Biochemist: A methionine at the very tip of the target's C-terminal tail lies against the nanobody's framework. What are the two proteins?

Structural biologist: The target is general odorant-binding protein 57c-like from Myrmicinae, and the nanobody is modelled against its tail and neighbouring helices. All structures and binding outcomes here are computed, and none is measured.

Biochemist: The target sequence is: MKLKCYLKCFMVKSGIINENSNLDVEKVLRYLPYSIQESSRKILHQCKSIQSENTCDKAFQIAICYFKEQPDVCIIM

The starting nanobody is: QVQLQESGGGLVQAGGSLRLSCAASRSVSGVILVNWYRQPPGMQRELVATIFMGGLTQYADSVKGRFTISRDRARNTVYLQMNSLKPEDTGVYYCNAVGFNRDSSDEFSYWGQGTQVTVSS

Here is the predicted structure of the unmutated complex.
């Protein structure tokens, strides 16, 4: 739970979600390479509809939803 | 157990540059963000820079414009480029990788042991 809230706070500070963890799809796309913007738009619109009672968990679930469909954006170490 | 390893620290004159590297002892997928922290002598550890999945970055105000966090996809390594170094940048620099196991959804947070950066006047 602490990590999910850290993720939410980072995403809010970056402006890609608001305090209720509602995703701004077009703002996310601005950070992505042009070549994946259209596929990512479709995926993000699907993922933004995820509901959760907890806004930290909502941010986490949206992120996981997107990364399952677009793994190239994850950091691999 | 995964261990992060920092490298690239050392002694440098004020105004100089260093590039720190952070790599894992074995491959880690599912990393959502990587932080660089630093601990100045006698002080608390402080967040310096974050790179988020998708390439978004954030910086502490004290390093903005001088430090750049980045990733090298070919080497699976995260870097902290530190330019225009000041004596107040002196400290032990730690990397921290935060993510979730995609199969189990269990969160993880891995740390390195740190690399010393010393900036002399």
């Amino acid at each position: 739970m602490k990590l999910k809230c850290y993720l939410k706070c980072f995403m809010v500070k970056s402006g890609i979600i608001n305090e209720n963890s509602n995703l701004d799809v077009e703002k996310v796309l601005r950070y992505l390479p042009y070549s994946i913007q259209e596929s990512s738009r479709k995926i993000l619109h699907q993922c933004k509809s995820i509901q959760s009672e907890n806004t930290c968990d909502k941010a986490f679930q949206i992120a996981i939803c997107y990364f399952k469909e677009q793994p190239d954006v994850c950091i691999i170490m | 157990q995964v261990q992060l390893q920092e490298s690239g620290g050392g002694l440098v004159q004020a105004g100089g540059s260093l590039r720190l590297s952070c790599a894992a002892s074995r491959s880690v997928s599912g990393v959502i963000l990587v932080n660089w922290y630093r601990q100045p002598p006698g002080m608390q550890r402080e967040l310096v820079a974050t790179i988020f999945m998708g390439g978004l970055t954030q910086y502490a105000d004290s390093v903005k414009g001088r430090f750049t966090i980045s990733r090298d996809r070919a080497r699976n390594t995260v870097y902290l480029q530190m330019n225009s170094l000041k004596p107040e940048d002196t400290g032990v620099y730690y990397c921290n990788a935060v993510g979730f196991n995609r199969d189990s959804s269990d969160e993880f947070s891995y740390w390195g042991q740190g690399t010393q950066v010393t900036v002399s006047s």

Numbering runs sequentially along each chain, with no antibody scheme. Does S105D, in the binder's CDR3, improve recognition of the target?

Structural biologist: No, predicted recognition is about the same. Serine only grazes target F60, whereas aspartate forms a salt bridge with target K68. Perhaps the cost of taking water away from the charges cancels their attraction. Only improvements are kept, so the starting sequence remains the working design.

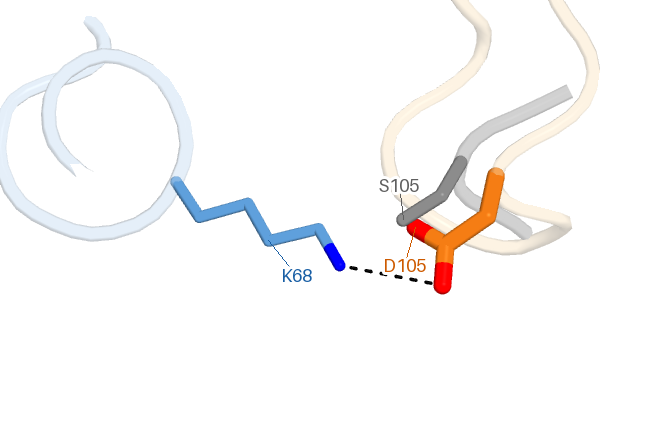
S105D near target K68, with the old binder laid onto the new pose; in close-ups the old side chain is gray, the new one orange and target residues blue. In every panel, a dashed line is a polar contact in that particular model; the discussion ignores those that don't recur across predictions.

Biochemist: Is the I51T variant, in CDR2, worth pursuing?

Structural biologist: Yes, it is predicted to bind better and becomes the working design. Both side chains merely brush target I75, so direct contact doesn't explain the gain. Elsewhere, binder L33 picks up target L7, and binder F100 trades target F60 for F67 and K68. The smaller, polar residue may let the loops settle differently.

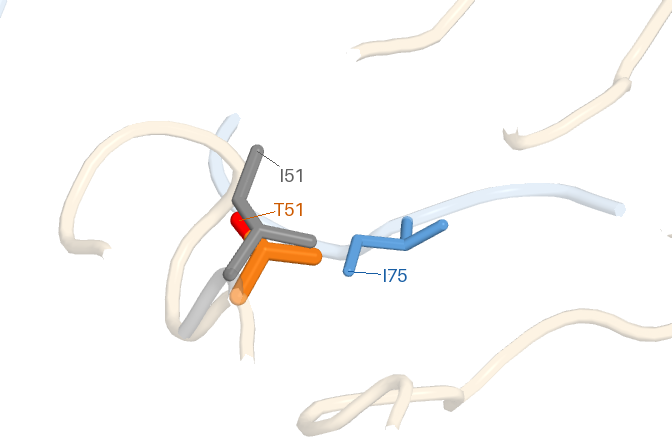
I51T beside target I75.

Biochemist: How would binding shift if CDR2 took on Q58N?

Structural biologist: It is expected to weaken. Glutamine lies against target F10 and K13 while hydrogen bonding to S14 and the F10 backbone. Asparagine keeps the packing but bonds to K13 instead. Its amide, on a side chain one carbon shorter, probably cannot reach the original partners.

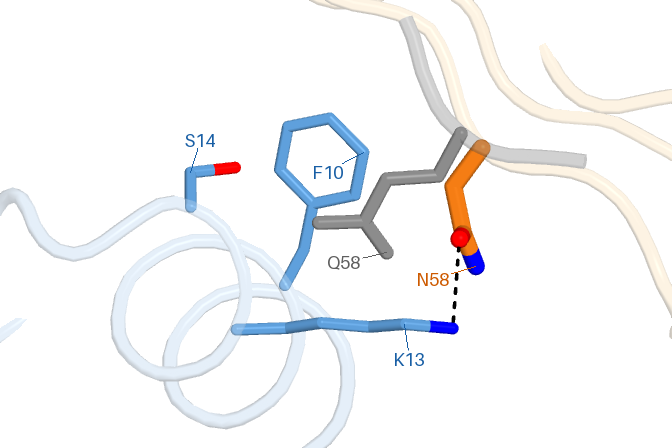
Q58N with target F10, K13 and S14.

Biochemist: Does L56Y, in the same loop, improve recognition?

Structural biologist: No, modelled recognition worsens. Tyrosine meets the same target residues as leucine: F10, S14 and Y31. Meanwhile, target Y6 loses its packing with binder L47 and its hydrogen bond with binder T50. Making room for the ring may disturb the surrounding fit.

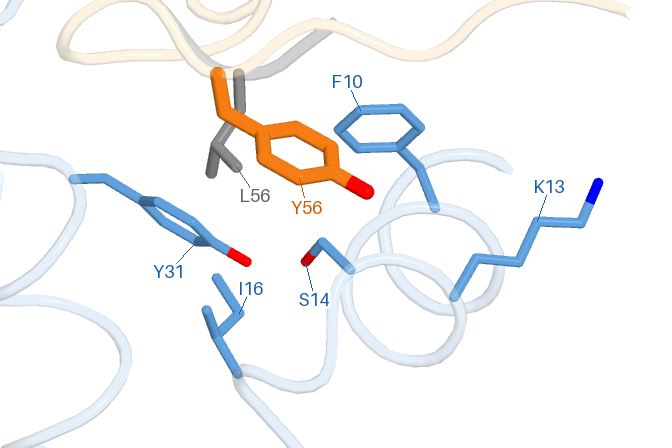
L56Y among target F10, K13, S14, I16 and Y31.

Biochemist: Is V28W, in the binder's CDR1, worth pursuing?

Structural biologist: No, it is predicted to bind worse. The valine makes a main-chain hydrogen bond with the backbone of target M77, that terminal methionine, while tryptophan finds no lasting contact. Binder V31 also loses its backbone bond and packing with target I75. The bulky side chain seems to spoil the alignment of loop and tail.

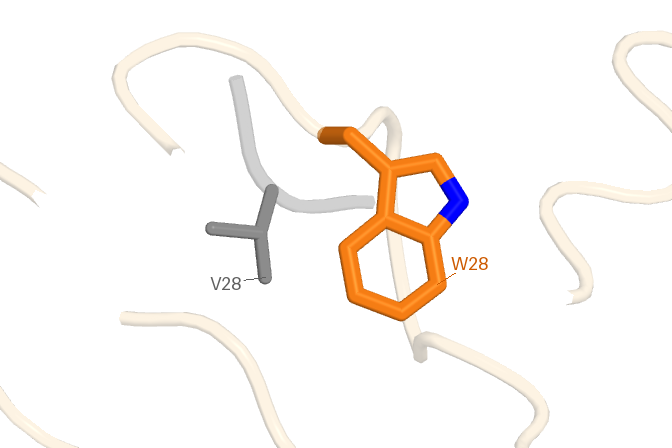
V28W, with the old binder laid onto the new pose and no target residue near enough to draw.

Biochemist: How would binding shift with Q58D?

Structural biologist: It would likely weaken, according to the prediction. Aspartate still rests on target F10 and K13, and forms a salt bridge with that lysine. However, glutamine's hydrogen bonds to S14 and the F10 backbone are gone, and the charge pair apparently doesn't make up for them.

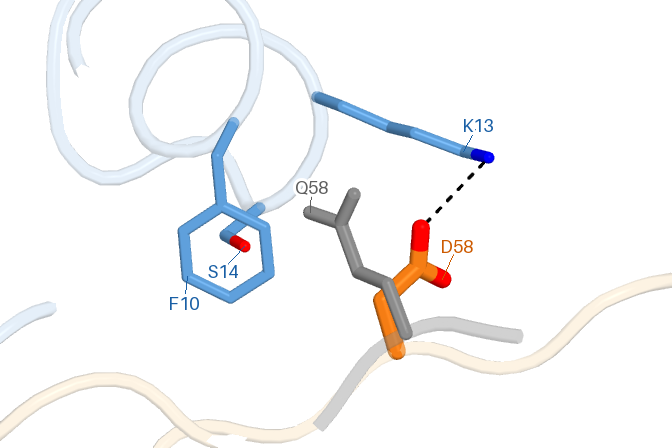
Q58D with target F10, K13 and S14.

Biochemist: Does F52N, in CDR2, confer better recognition?

Structural biologist: No, predicted recognition is far worse. Phenylalanine sits against target L7, F10 and M11, a hydrophobic helix face. With asparagine, the complex has no reliable modelled arrangement, so I can't describe new contacts. A small polar amide is presumably a poor substitute for a ring covering that greasy surface.

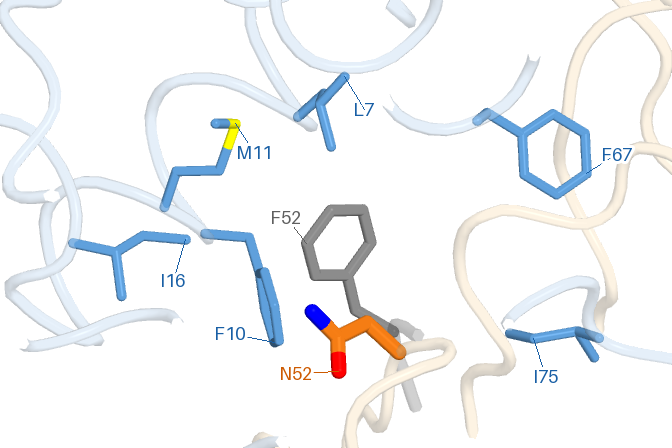
F52N with target L7, F10, M11, I16, F67 and I75.

Biochemist: Is the Q58F variant worth pursuing for binding?

Structural biologist: No, its computed binding is worse. The ring contacts target F10, K13 and S14, but cannot supply glutamine's hydrogen bonds. Asparagine, aspartate and phenylalanine all lose those bonds, which suggests that this position needs both reach and a polar tip.

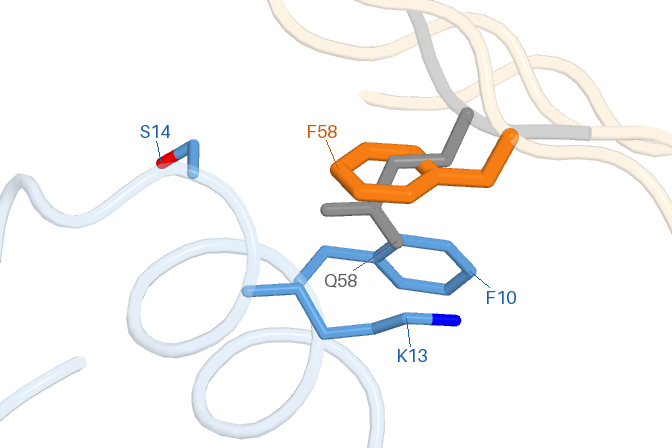
Q58F with target F10, K13 and S14.

Biochemist: What would M53T, in CDR2, do to binding?

Structural biologist: It is expected to weaken it. Methionine lies against target Y66 and F67; threonine keeps F67 but otherwise meets V73, C74 and I75. Binder F52 also loses target M11. The short, branched side chain probably fills this hydrophobic space less well, despite its new neighbours.

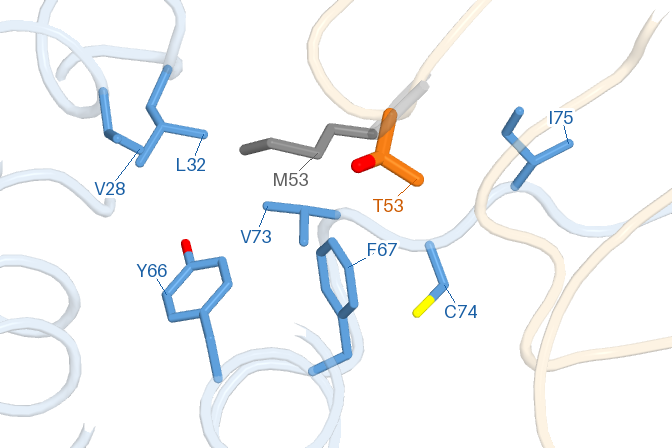
M53T among target V28, L32, Y66, F67, V73, C74 and I75.

Biochemist: Does R102S, in CDR3, improve recognition?

Structural biologist: No, recognition is essentially unaffected in the prediction. Arginine hydrogen bonds to the backbone of target K68, which serine hardly reaches. That bond may be worth little, or a new one between binder S27 and the target M77 backbone may offset its loss.

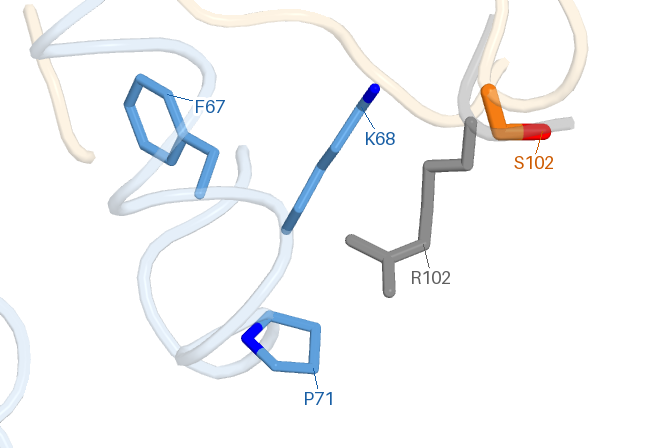
R102S near target F67, K68 and P71.

Biochemist: Is R102Y worth pursuing?

Structural biologist: Not for binding, which is predicted to stay about level. Tyrosine leans on target K68 in place of arginine's hydrogen bond. Since such different side chains fare alike, the position looks tolerant. The working design keeps arginine.

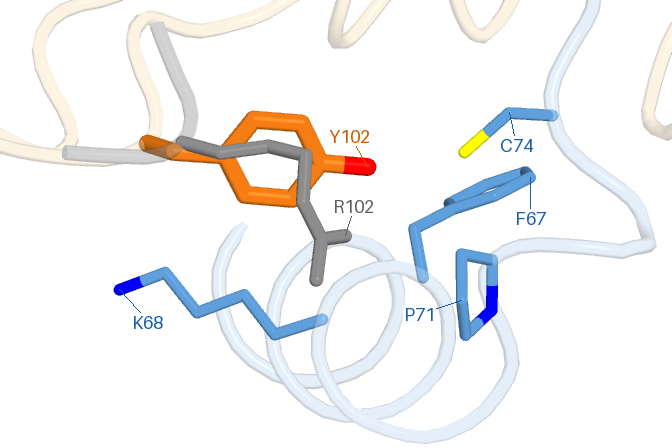
R102Y near target F67, K68, P71 and C74.

Biochemist: How would binding shift if the binder took on T51V?

Structural biologist: Predicted binding weakens. Valine, like threonine, only skims target I75, though binder L33 loses target L7. Valine has nearly threonine's shape, with a methyl in place of the hydroxyl. As isoleucine also fares worse, I infer that the hydroxyl matters, but the target contacts don't show why.

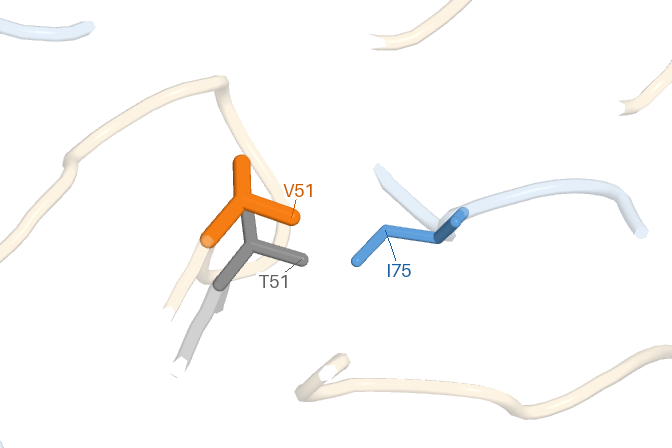
T51V beside target I75.

Biochemist: Does V31F, in CDR1, confer improved recognition?

Structural biologist: No, computed recognition worsens. Valine pairs backbone to backbone with target I75 and nestles against I75 and M77. Phenylalanine instead engages the helices, at target L7, F60, A63, I64 and F67, and binder V34 loses I75 too. The new hydrophobic contacts apparently don't repay the disrupted pairing with the tail.

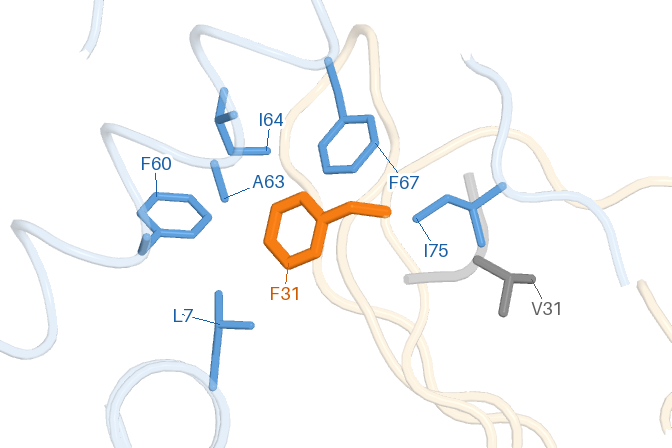
V31F with target L7, F60, A63, I64, F67 and I75, the old binder laid onto the new pose.

Biochemist: Is the V98I variant, in CDR3, worth pursuing?

Structural biologist: Yes, it is predicted to bind better, and joins I51T in the working design. Valine contacts target L3, while isoleucine reaches both L3 and Y6. Its extra carbon plausibly fills a gap beside that helix. Other shifts may contribute, as binder F52 exchanges target L7 for I16 and binder M53 gains target V28.

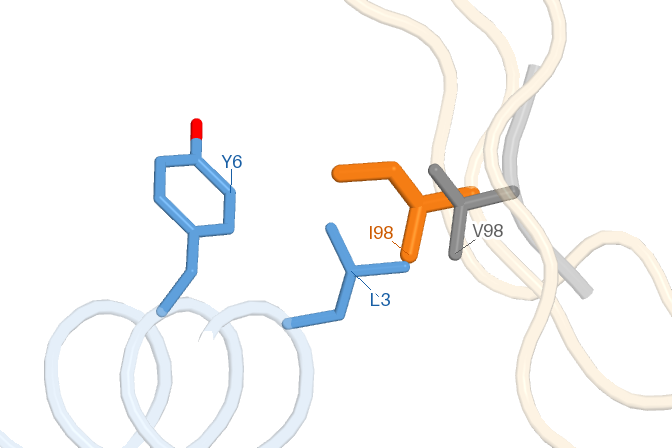
V98I with target L3 and Y6.

Biochemist: How would binding respond to M53Y?

Structural biologist: It is expected to weaken. In the current working design, methionine touches target V28, L32 and F67. Tyrosine keeps F67 and meets V73, but gives up target V28 and L32. Taken with threonine's result, this suggests that a flexible, unbranched hydrophobic chain suits the space.

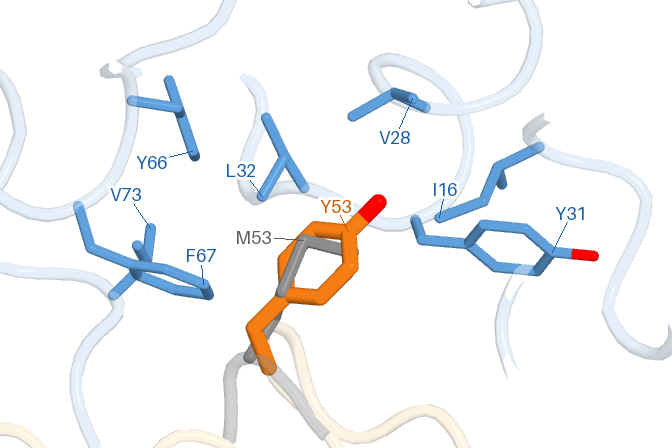
M53Y among target I16, V28, Y31, L32, Y66, F67 and V73.

Biochemist: Does E107P, in CDR3, improve recognition?

Structural biologist: Yes, predicted recognition improves, and the working design takes it on. Glutamate lies against target L3, K4 and F60 and hydrogen bonds to the M1 backbone. Proline keeps that packing without the bond, and binder M53 gains target Y31. Proline may stiffen the loop in a useful shape, or its nonpolar ring may suit L3 and F60 better than a charge does.

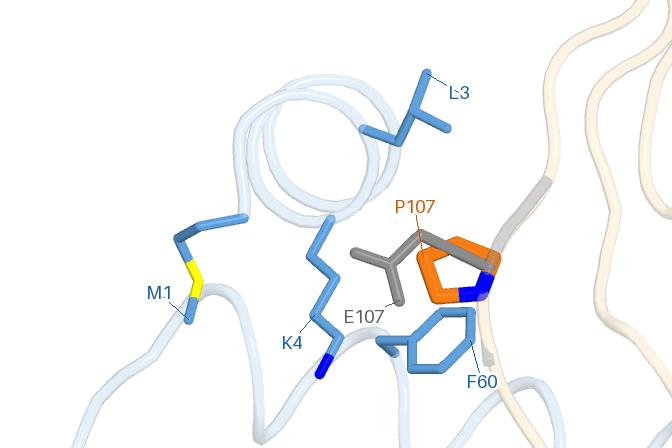
E107P with target M1, L3, K4 and F60.

Biochemist: Is A97G, at the base of CDR3, worth pursuing?

Structural biologist: No, it is modelled to bind worse. Alanine lightly touches target M77, whereas glycine has no persistent contact. The tail's backbone pairing also slips: binder V28 loses target M77, and binder V31 bonds to target I76 and M77 instead of I75. The methyl group may help position the tail, or glycine may loosen the loop's base.

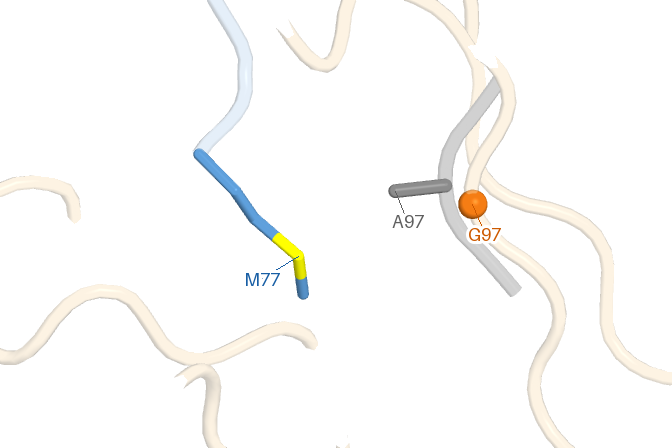
A97G beside target M77.

Biochemist: Which design comes out best overall?

Structural biologist: The one carrying I51T, V98I and E107P, which is predicted to bind far better than the start and has a confidently modelled interface. Its sequence is: QVQLQESGGGLVQAGGSLRLSCAASRSVSGVILVNWYRQPPGMQRELVATTFMGGLTQYADSVKGRFTISRDRARNTVYLQMNSLKPEDTGVYYCNAIGFNRDSSDPFSYWGQGTQVTVSS

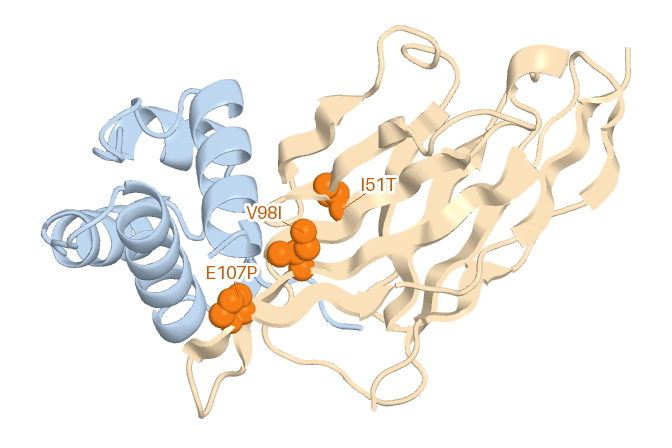
The whole final complex, with the target pale blue, the binder pale orange and the side chains changed by I51T, V98I and E107P as orange spheres.

Biochemist: So what does this target want from a binder?

Structural biologist: The predictions favor holding the tail by its backbone while covering the helices with hydrophobic side chains. Binder V28 and V31 pair with target M77 and I75, respectively, with framework residues packed around the tail. In CDR2, the favored residues are aromatic F52 against target F10, I16 and F67, flexible M53 against target V28, Y31, L32 and F67, and Q58, long enough to hydrogen bond to target S14. Small, polar T51 seems to help indirectly. In CDR3, they are I98 against target Y6 and P107 against target L3, K4 and F60. Binder F100 also covers the helix bearing target F67, though no variant tests it.

The predictions argue against aromatic replacements at binder positions 28, 31, 53, 56 and 58, small polar residues at 52 or 53, a shorter side chain at 58, and glycine at 97. The charge changes at 102 and 105 make little difference. They favor modest adjustments of shape that leave the tail's pairing and the hydrophobic center intact.